User: The target is the bacterial Thoeris protein ThsB, a TIR-like domain-containing protein: MTRKAFFSFRHEPDYWRAINVRNCWTNNERTVAGFFEPTEWEGVKRQADSVIATWIDEQLRDTSVTVVLIGIDTAKSKWIEYEINASLARGNGVLGIYIHEIKNSKGITTARGANPLDALVPARSGSLAYPVYDWFKDDGYTNLNSWIEAAALVAGN

The starting design is a 76-residue minibinder: MSERERIEAAFERVREAFAEFSRELMIRLAELEAKIESGRATEGERREYRELLRLYRLGAQIFARILPAYRAWRRR

The predicted pose of the binder on its target:
């Protein structure tokens, strides 16, 4: 089965971390969306908001699962929130992965950030709405595909 | 058209409306956020931001609850 996943993450702080996760998953039957090359990202930051929203919608096209890569500031990002909502609207499976302990290009880790998927769960709910994993503690290298396929199954994808 | 098919068609319209509503809210929220961060926002614009953000998040919470219930019904 061919699977296309959208990866939602803060490009500037977490690009290197996101590439490492991507490279552990992709092959000729597993493709990704949501990545800019670094030079493209500088241009995107200057675009009108409607252009940014359109690009996200186009990147989500033909995807069946959204993987939210959670760094220290991911939950503060308006565009991450948009990517999550657009994923819901199209019926994607959705999961989160904490990536703060993956070293960036300078060998730096960060503290754990807030989980942006918590915004979908009312404050008084005792249930988790969406699965969240930790890249190292939950062995993402071994389990990433099974996490993606489980989210796809729950969404009927 | 069967009743089941009419319900499915109606849900598709709800899903599309949610996507468009979320898009328009986020475009306005992004504009307001830029003003707030630059110190150019009026107090009315700061209030609008808080109110629209609440609406945006509430809509997402509601849709996130409805969608899996709809899918469970549809599978039957």
């Amino acid at each position: 089965m061919t699977r296309k996943a959208f990866f939602s993450f803060r490009h500037e702080p977490d690009y290197w971390r996101a590439i490492n996760v991507r490279n552990c998953w992709t092959n000729n039957e597993r493709t990704v969306a949501g990545f800019f090359e670094p030079t493209e990202w500088e241009g995107v930051k200057r675009q009108a908001d409607s252009v940014i929203a359109t690009w996200i919608d186009e990147q989500l096209r033909d995807t069946s699962v959204t993987v939210v890569l959670i760094g220290i500031d991911t939950a503060k990002s308006k565009w991450i929130e948009y990517e999550i909502n657009a994923s819901l609207a199209r019926g994607n499976g959705v999961l989160g992965i904490y990536i703060h302990e993956i070293k960036n290009s300078k060998g730096i880790t960060t503290a754990r950030g807030a989980n942006p998927l918590d915004a979908l769960v009312p404050a008084r709910s005792g249930s988790l709405a969406y699965p969240v994993y930790d890249w190292f503690k939950d062995d993402g290298y071994t389990n990433l595909n099974s996490w993606i396929e489980a989210a796809a199954l729950v969404a009927g994808n | 058209m069967s009743e089941r098919e009419r319900i499915e068609a109606a849900f598709e319209r709800v899903r599309e409306a949610f996507a468009e509503f979320s898009r328009e809210l986020m475009i306005r929220l992004a504009e307001l956020e830029a003003k707030i961060e630059s110190g150019r926002a009026t107090e009315g614009e700061r209030r609008e931001y808080r109110e629209l953000l609440r609406l945006y998040r509430l809509g997402a919470q509601i849709f996130a609850r409805i969608l899996p219930a709809y899918r469970a019904w549809r599978r039957r």

Where does it sit?

Advisor: Its first helix lies against target D49 to D57 and K78, W79, Y82 and A89. Its second follows target E81, N85 and A89 toward G91 and A155. All structures and effects on binding here are a model's predictions, plausible but not measured.

User: What does A30Y+A60H do to the binder?

Advisor: Binder A30 rests against target D49, K78 and W79, and binder A60 against target N85. The pair is predicted to impair binding severely and is dropped. No reliable pose emerges. Large rings may crowd the interface, though either mutation could be responsible.

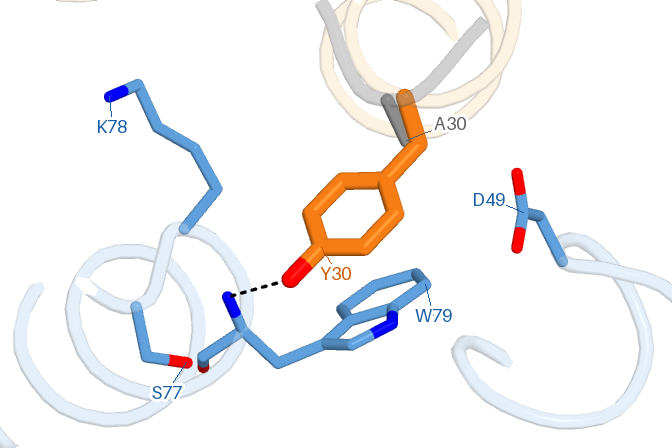
A30Y beside target D49, S77, K78 and W79, with the old side chain gray, the new one orange and target residues blue. Here and below, any dashes link polar atoms that lie close in one sampled model; the text counts only contacts that most of the models share.

User: What about R65E?

Advisor: Binder R65, in the second helix, only grazes target P122. The charge reversal is predicted to be tolerated. The glutamate forms a salt bridge with target R124, but without a clear benefit, so it is not kept.

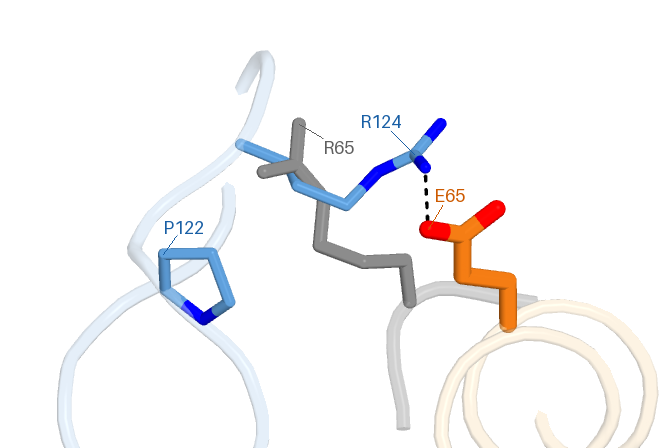
R65E with target P122 and R124.

User: And M26D+E33D, in the first helix?

Advisor: Binder M26 nestles among target K78, W79 and Y82, while binder E33 brushes that lysine. Predicted affinity falls sharply, and the binder has no dependable placement. Burying a charge against aromatic rings is probably costly, though the two mutations are not separated.

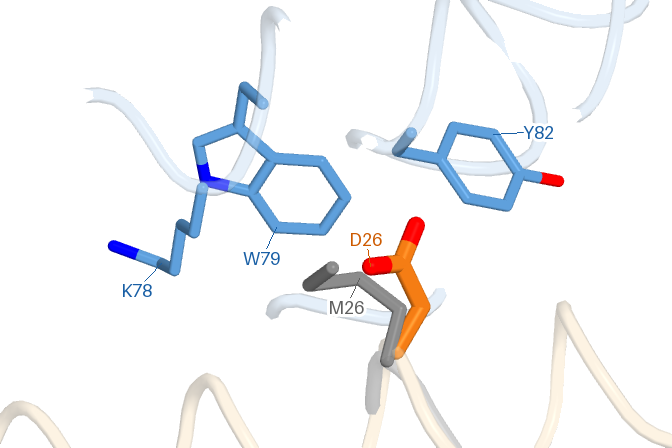
M26D, laid onto the earlier pose, with target K78, W79 and Y82.

User: How does M26Y fare against those same three target residues?

Advisor: It is inferior by the score. The tyrosine still touches target W79 and Y82 and hydrogen bonds to the backbone of target K78. Flexible, nonpolar methionine may simply fit this patch better.

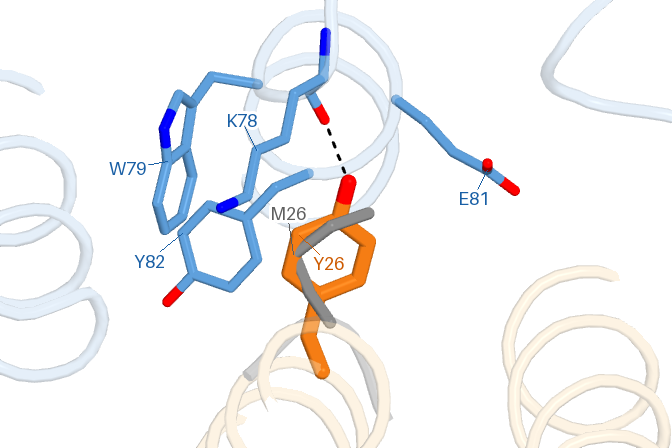
M26Y with target K78, W79, E81 and Y82.

User: What happens with S22D, one helical turn earlier?

Advisor: Binder S22 makes only glancing contact with target Y82. The mutation is predicted to be very damaging. Aspartate touches it just as lightly, but binder F18 loses contact with target A89, suggesting that the charge disturbs how the helix settles.

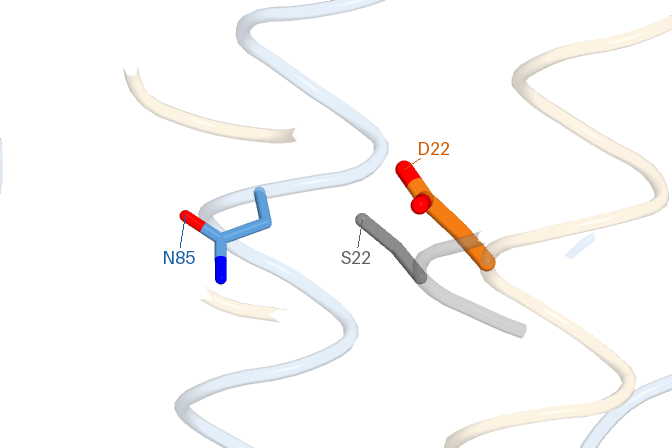
S22D with target N85.

User: And I27S+R57N?

Advisor: Binder I27 lies against target D49 and S50, and binder R57 forms a salt bridge with target E81. This design is far inferior by the score, and its pose is uncertain. It plausibly removes a support from each helix. The starting sequence remains the working design.

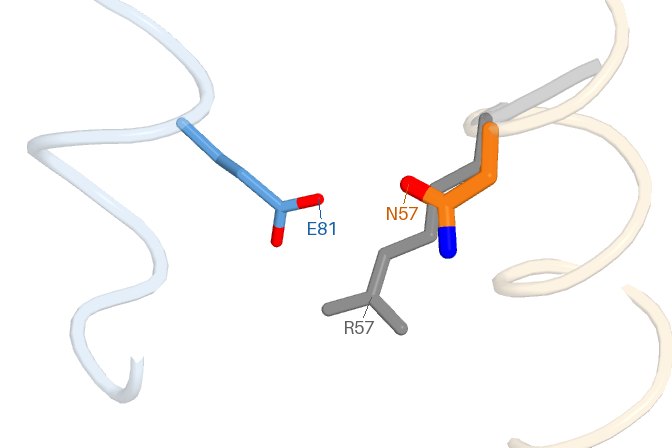
R57N, laid onto the earlier pose, with target E81.

User: What does A30L do where the alanine meets target D49, K78 and W79?

Advisor: It is predicted to improve binding and enters the working design. Leucine keeps those neighbors, and farther away binder L67 gains contact with target R90. The larger aliphatic side chain probably fills the space beside the tryptophan ring and the lysine's carbon chain more fully.

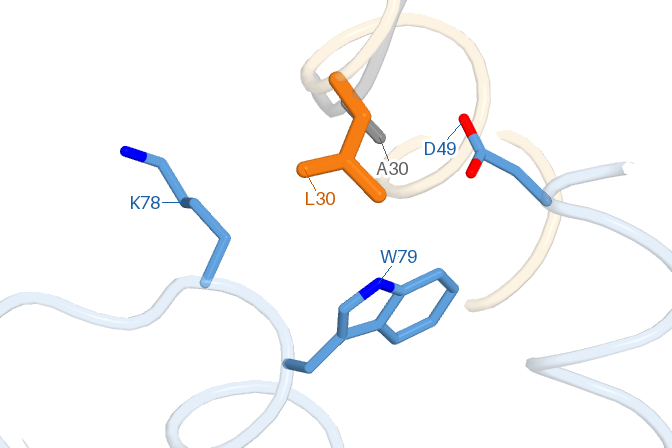
A30L with target D49, K78 and W79.

User: How about R23H+E31Q?

Advisor: In the first helix, binder R23 touches target A53 and Y82 and forms a salt bridge with target D57; binder E31 has no lasting partner. Predicted affinity falls steeply. Histidine retains only target A53, and the glutamine stays unengaged. Losing arginine's reach and charge is the likelier cause, though it is not isolated.

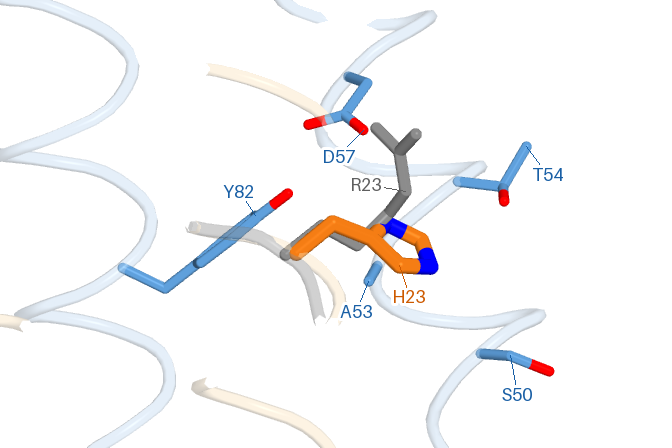
R23H with target S50, A53, T54, D57 and Y82.

User: And L67H?

Advisor: Binder L67, late in the second helix, leans on target A89 and R90. The mutation is predicted to impair binding. Histidine contacts target R90 and G91 and hydrogen bonds to the backbone of target A89 and G91. Those bonds may not repay the cost of taking a polar ring out of water.

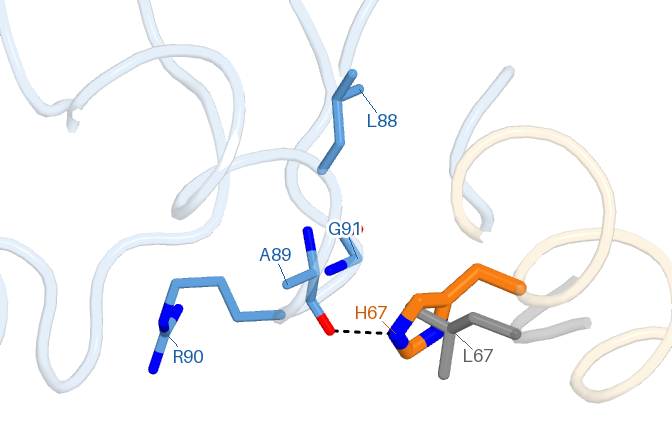
L67H with target L88, A89, R90 and G91.

User: What of E33Q+L67F?

Advisor: In the working design, binder E33 has a salt bridge to target K78, and binder L67 still meets target A89 and R90. The pair is predicted to be highly damaging. Phenylalanine keeps those contacts and adds target G91, and binder A64 reaches target L88, but the salt bridge disappears. The lost charge, the bulkier ring or both could be responsible.

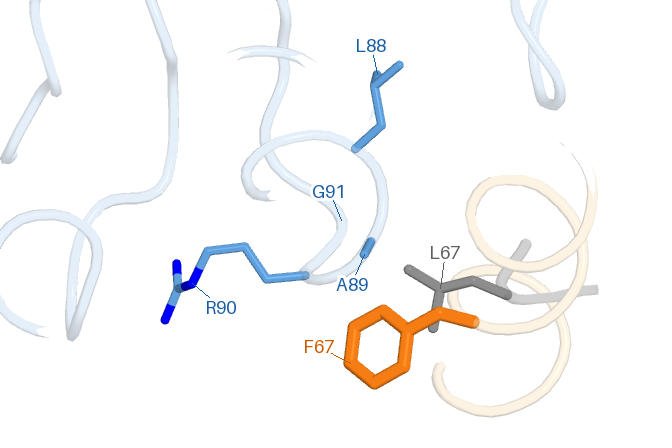
L67F with target L88, A89, R90 and G91.

User: What does Y56R+A60M do?

Advisor: Midway along the second helix, binder Y56 touches target E81 and hydrogen bonds to target N85, which binder A60 also contacts. The design is far inferior by the score, with no trustworthy pose. Removing the ring while enlarging its neighbor may spoil a close fit.

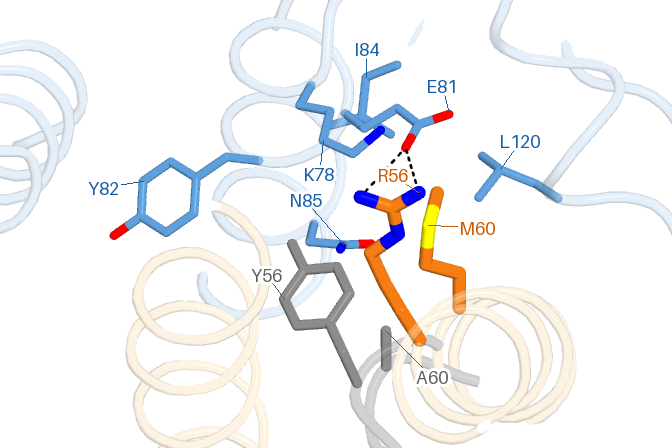
Y56R+A60M with target K78, E81, Y82, I84, N85 and L120.

User: And P68H+R71N, near the end of that helix?

Advisor: Binder P68 scarcely reaches target A123, while binder R71 hydrogen bonds to target N157 and the backbone of target G91 and A155. Predicted affinity rises, and both mutations join A30L in the working design.

The pose shifts, with histidine against target L128 and asparagine against target A155. Binder R15, F18 and E33 gain packing with target A89, N85 and K78, respectively, while binder A60 leaves target N85 and binder L67 leaves target A89 and R90. Replacing proline may relax the helix, but neither mutation can be credited alone.

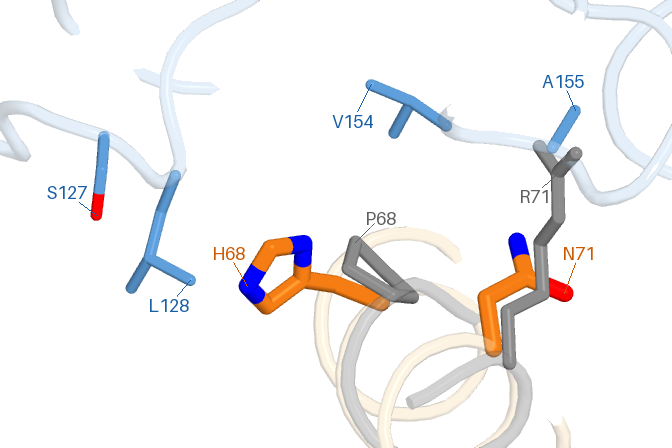
P68H+R71N with target S127, L128, V154 and A155, the old binder laid onto the new pose.

User: What about R40T?

Advisor: Binder R40 sits in the loop between the helices, without a stable target contact. Predicted affinity is essentially unchanged, and the mutation is not kept. Threonine finds no partner either, which probably explains the indifference.

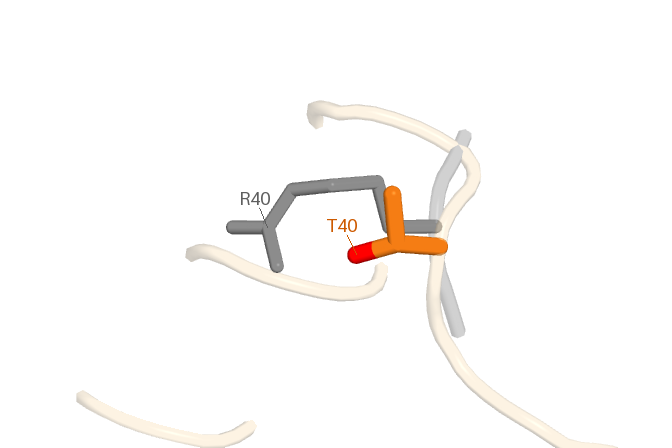
R40T, with no target residue near enough to draw.

User: How does R15L+Y49E fare?

Advisor: Binder R15 touches target A89 and hydrogen bonds to its backbone; binder Y49 touches and hydrogen bonds to target K78. The pair is predicted to impair binding greatly. Both replacements merely skim those partners, and binder Q61 loses its bond to the backbone of target A119, among other rearrangements. Either original residue may help hold the pose.

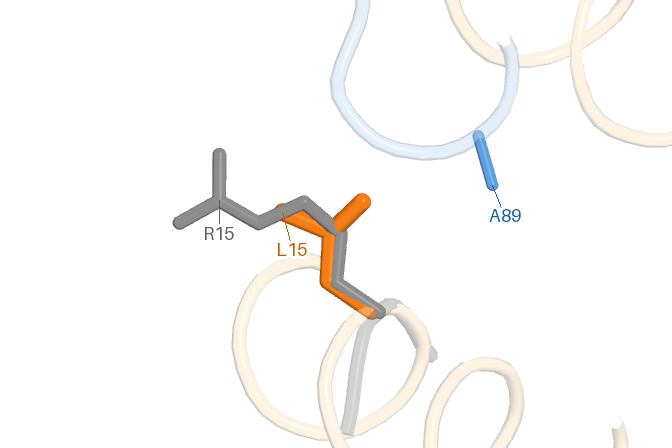
R15L with target A89, the old binder laid onto the new pose.

User: And A19Y?

Advisor: Binder A19, in the first helix, is just within reach of target A89. The design is inferior by the score. Tyrosine lies against target D57 and hydrogen bonds to it, so the contacts do not explain the decline.

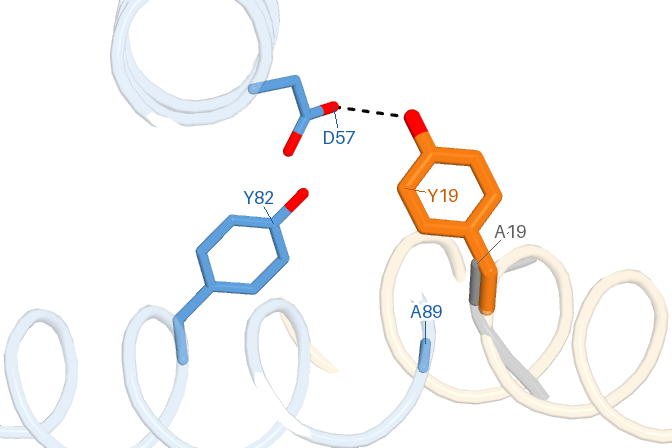
A19Y with target D57, Y82 and A89.

User: What happens with R74L?

Advisor: Binder R74, near the tip of the second helix, hydrogen bonds to the backbone of target A155. Predicted affinity falls a long way. Leucine makes no lasting contact, and binder R65 and N71 lose target L128 and A155, respectively. The arginine appears to tether this end of the helix.

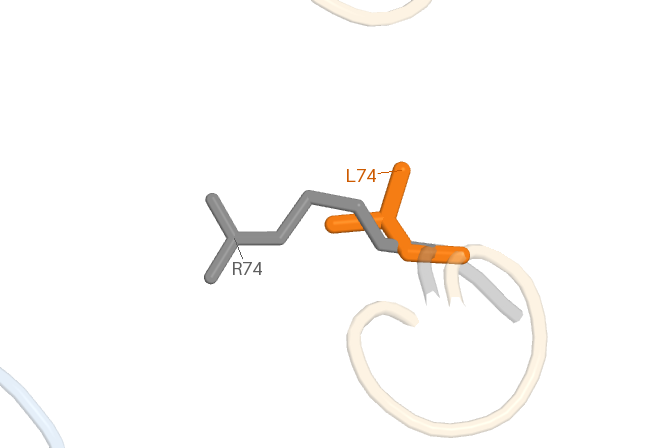
R74L, the old binder laid onto the new pose, with no target residue near enough to draw.

User: What does R57N do by itself?

Advisor: Binder R57 lies along target E81 and forms a salt bridge with it. The mutation is predicted to be severely damaging. Asparagine only brushes target E81 and N85, and contacts rearrange, with binder R15, F18 and R23 each losing an interaction. A short, neutral side chain presumably cannot replace that charge pair.

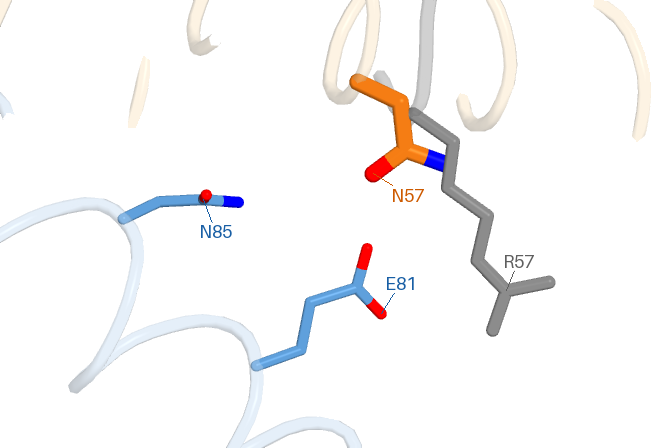
R57N with target E81 and N85.

User: And Y56G, next door?

Advisor: Binder Y56 rests on target E81 and hydrogen bonds to target N85. The design is far inferior by the score. Glycine holds neither partner, and binder R57, R65 and N71 lose packing too. The missing ring probably matters, and glycine may also loosen the helix.

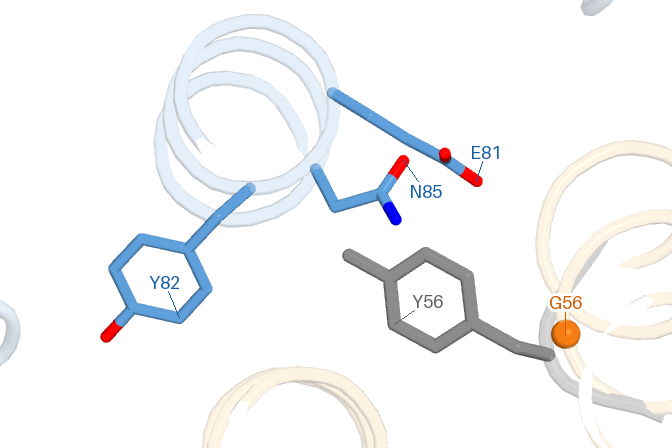
Y56G with target E81, Y82 and N85.

User: What about R74E, replacing the arginine bonded to target A155?

Advisor: It is predicted to impair binding strongly. Glutamate has no stable partner, and the first helix loses contacts even as the second gains some. Like leucine, its side chain cannot donate a hydrogen bond to a backbone carbonyl, which may explain both outcomes.

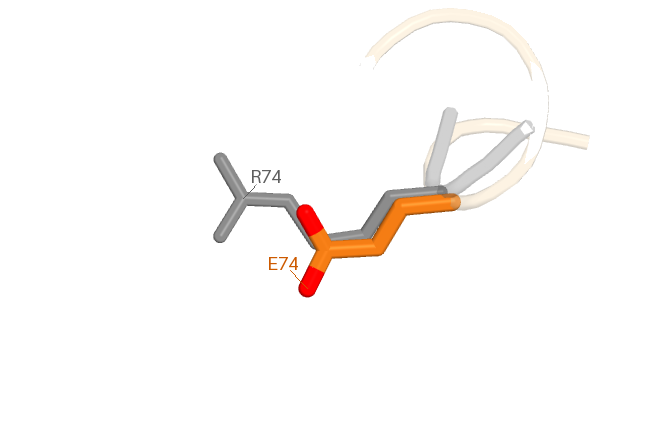
R74E, the old binder laid onto the new pose, with no target residue near enough to draw.

User: Which design comes out best overall?

Advisor: The one carrying A30L+P68H+R71N, which is far superior to the start by the score and has a confidently predicted interface. Its sequence is: MSERERIEAAFERVREAFAEFSRELMIRLLELEAKIESGRATEGERREYRELLRLYRLGAQIFARILHAYNAWRRR

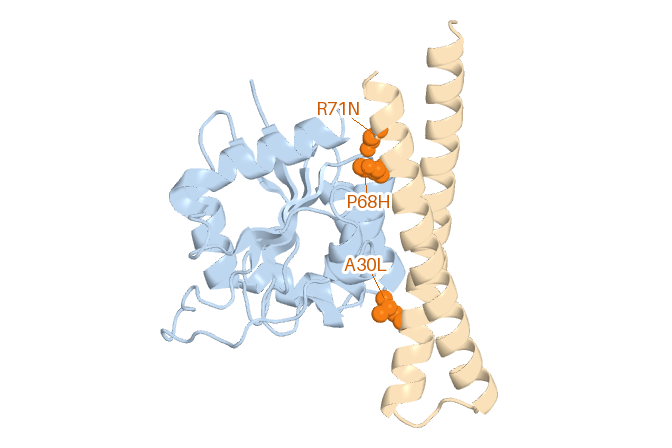
The final complex, with the target pale blue, the binder pale orange and the side chains of A30L+P68H+R71N as orange spheres.

User: So what does this target want from a binder?

Advisor: Around target K78, W79 and Y82, the predictions favor nonpolar, nonaromatic side chains: methionine at binder position 26 and leucine at 30. They also favor complementary charges nearby, most clearly binder R57 against target E81. Binder R23 with target D57, and binder E33 with target K78, fit that pattern, though their evidence comes from paired mutations.

Elsewhere they favor side chains that reach hydrogen bond partners: binder Y56 to target N85, binder R74 to the backbone of target A155, and possibly binder R15 and Y49. Leucine is preferred at binder position 67, and binder H68 and N71 are favored together, facing target L128 and A155.

The predictions argue against aspartate at binder position 22, tyrosine at 19 or 26, and removing the tyrosine at 56 or the arginines at 57 and 74. Bulk at binder position 60 is suspect but never isolated. An added hydrogen bond or salt bridge alone is no reason to expect tighter binding, since several designs gain one without improving.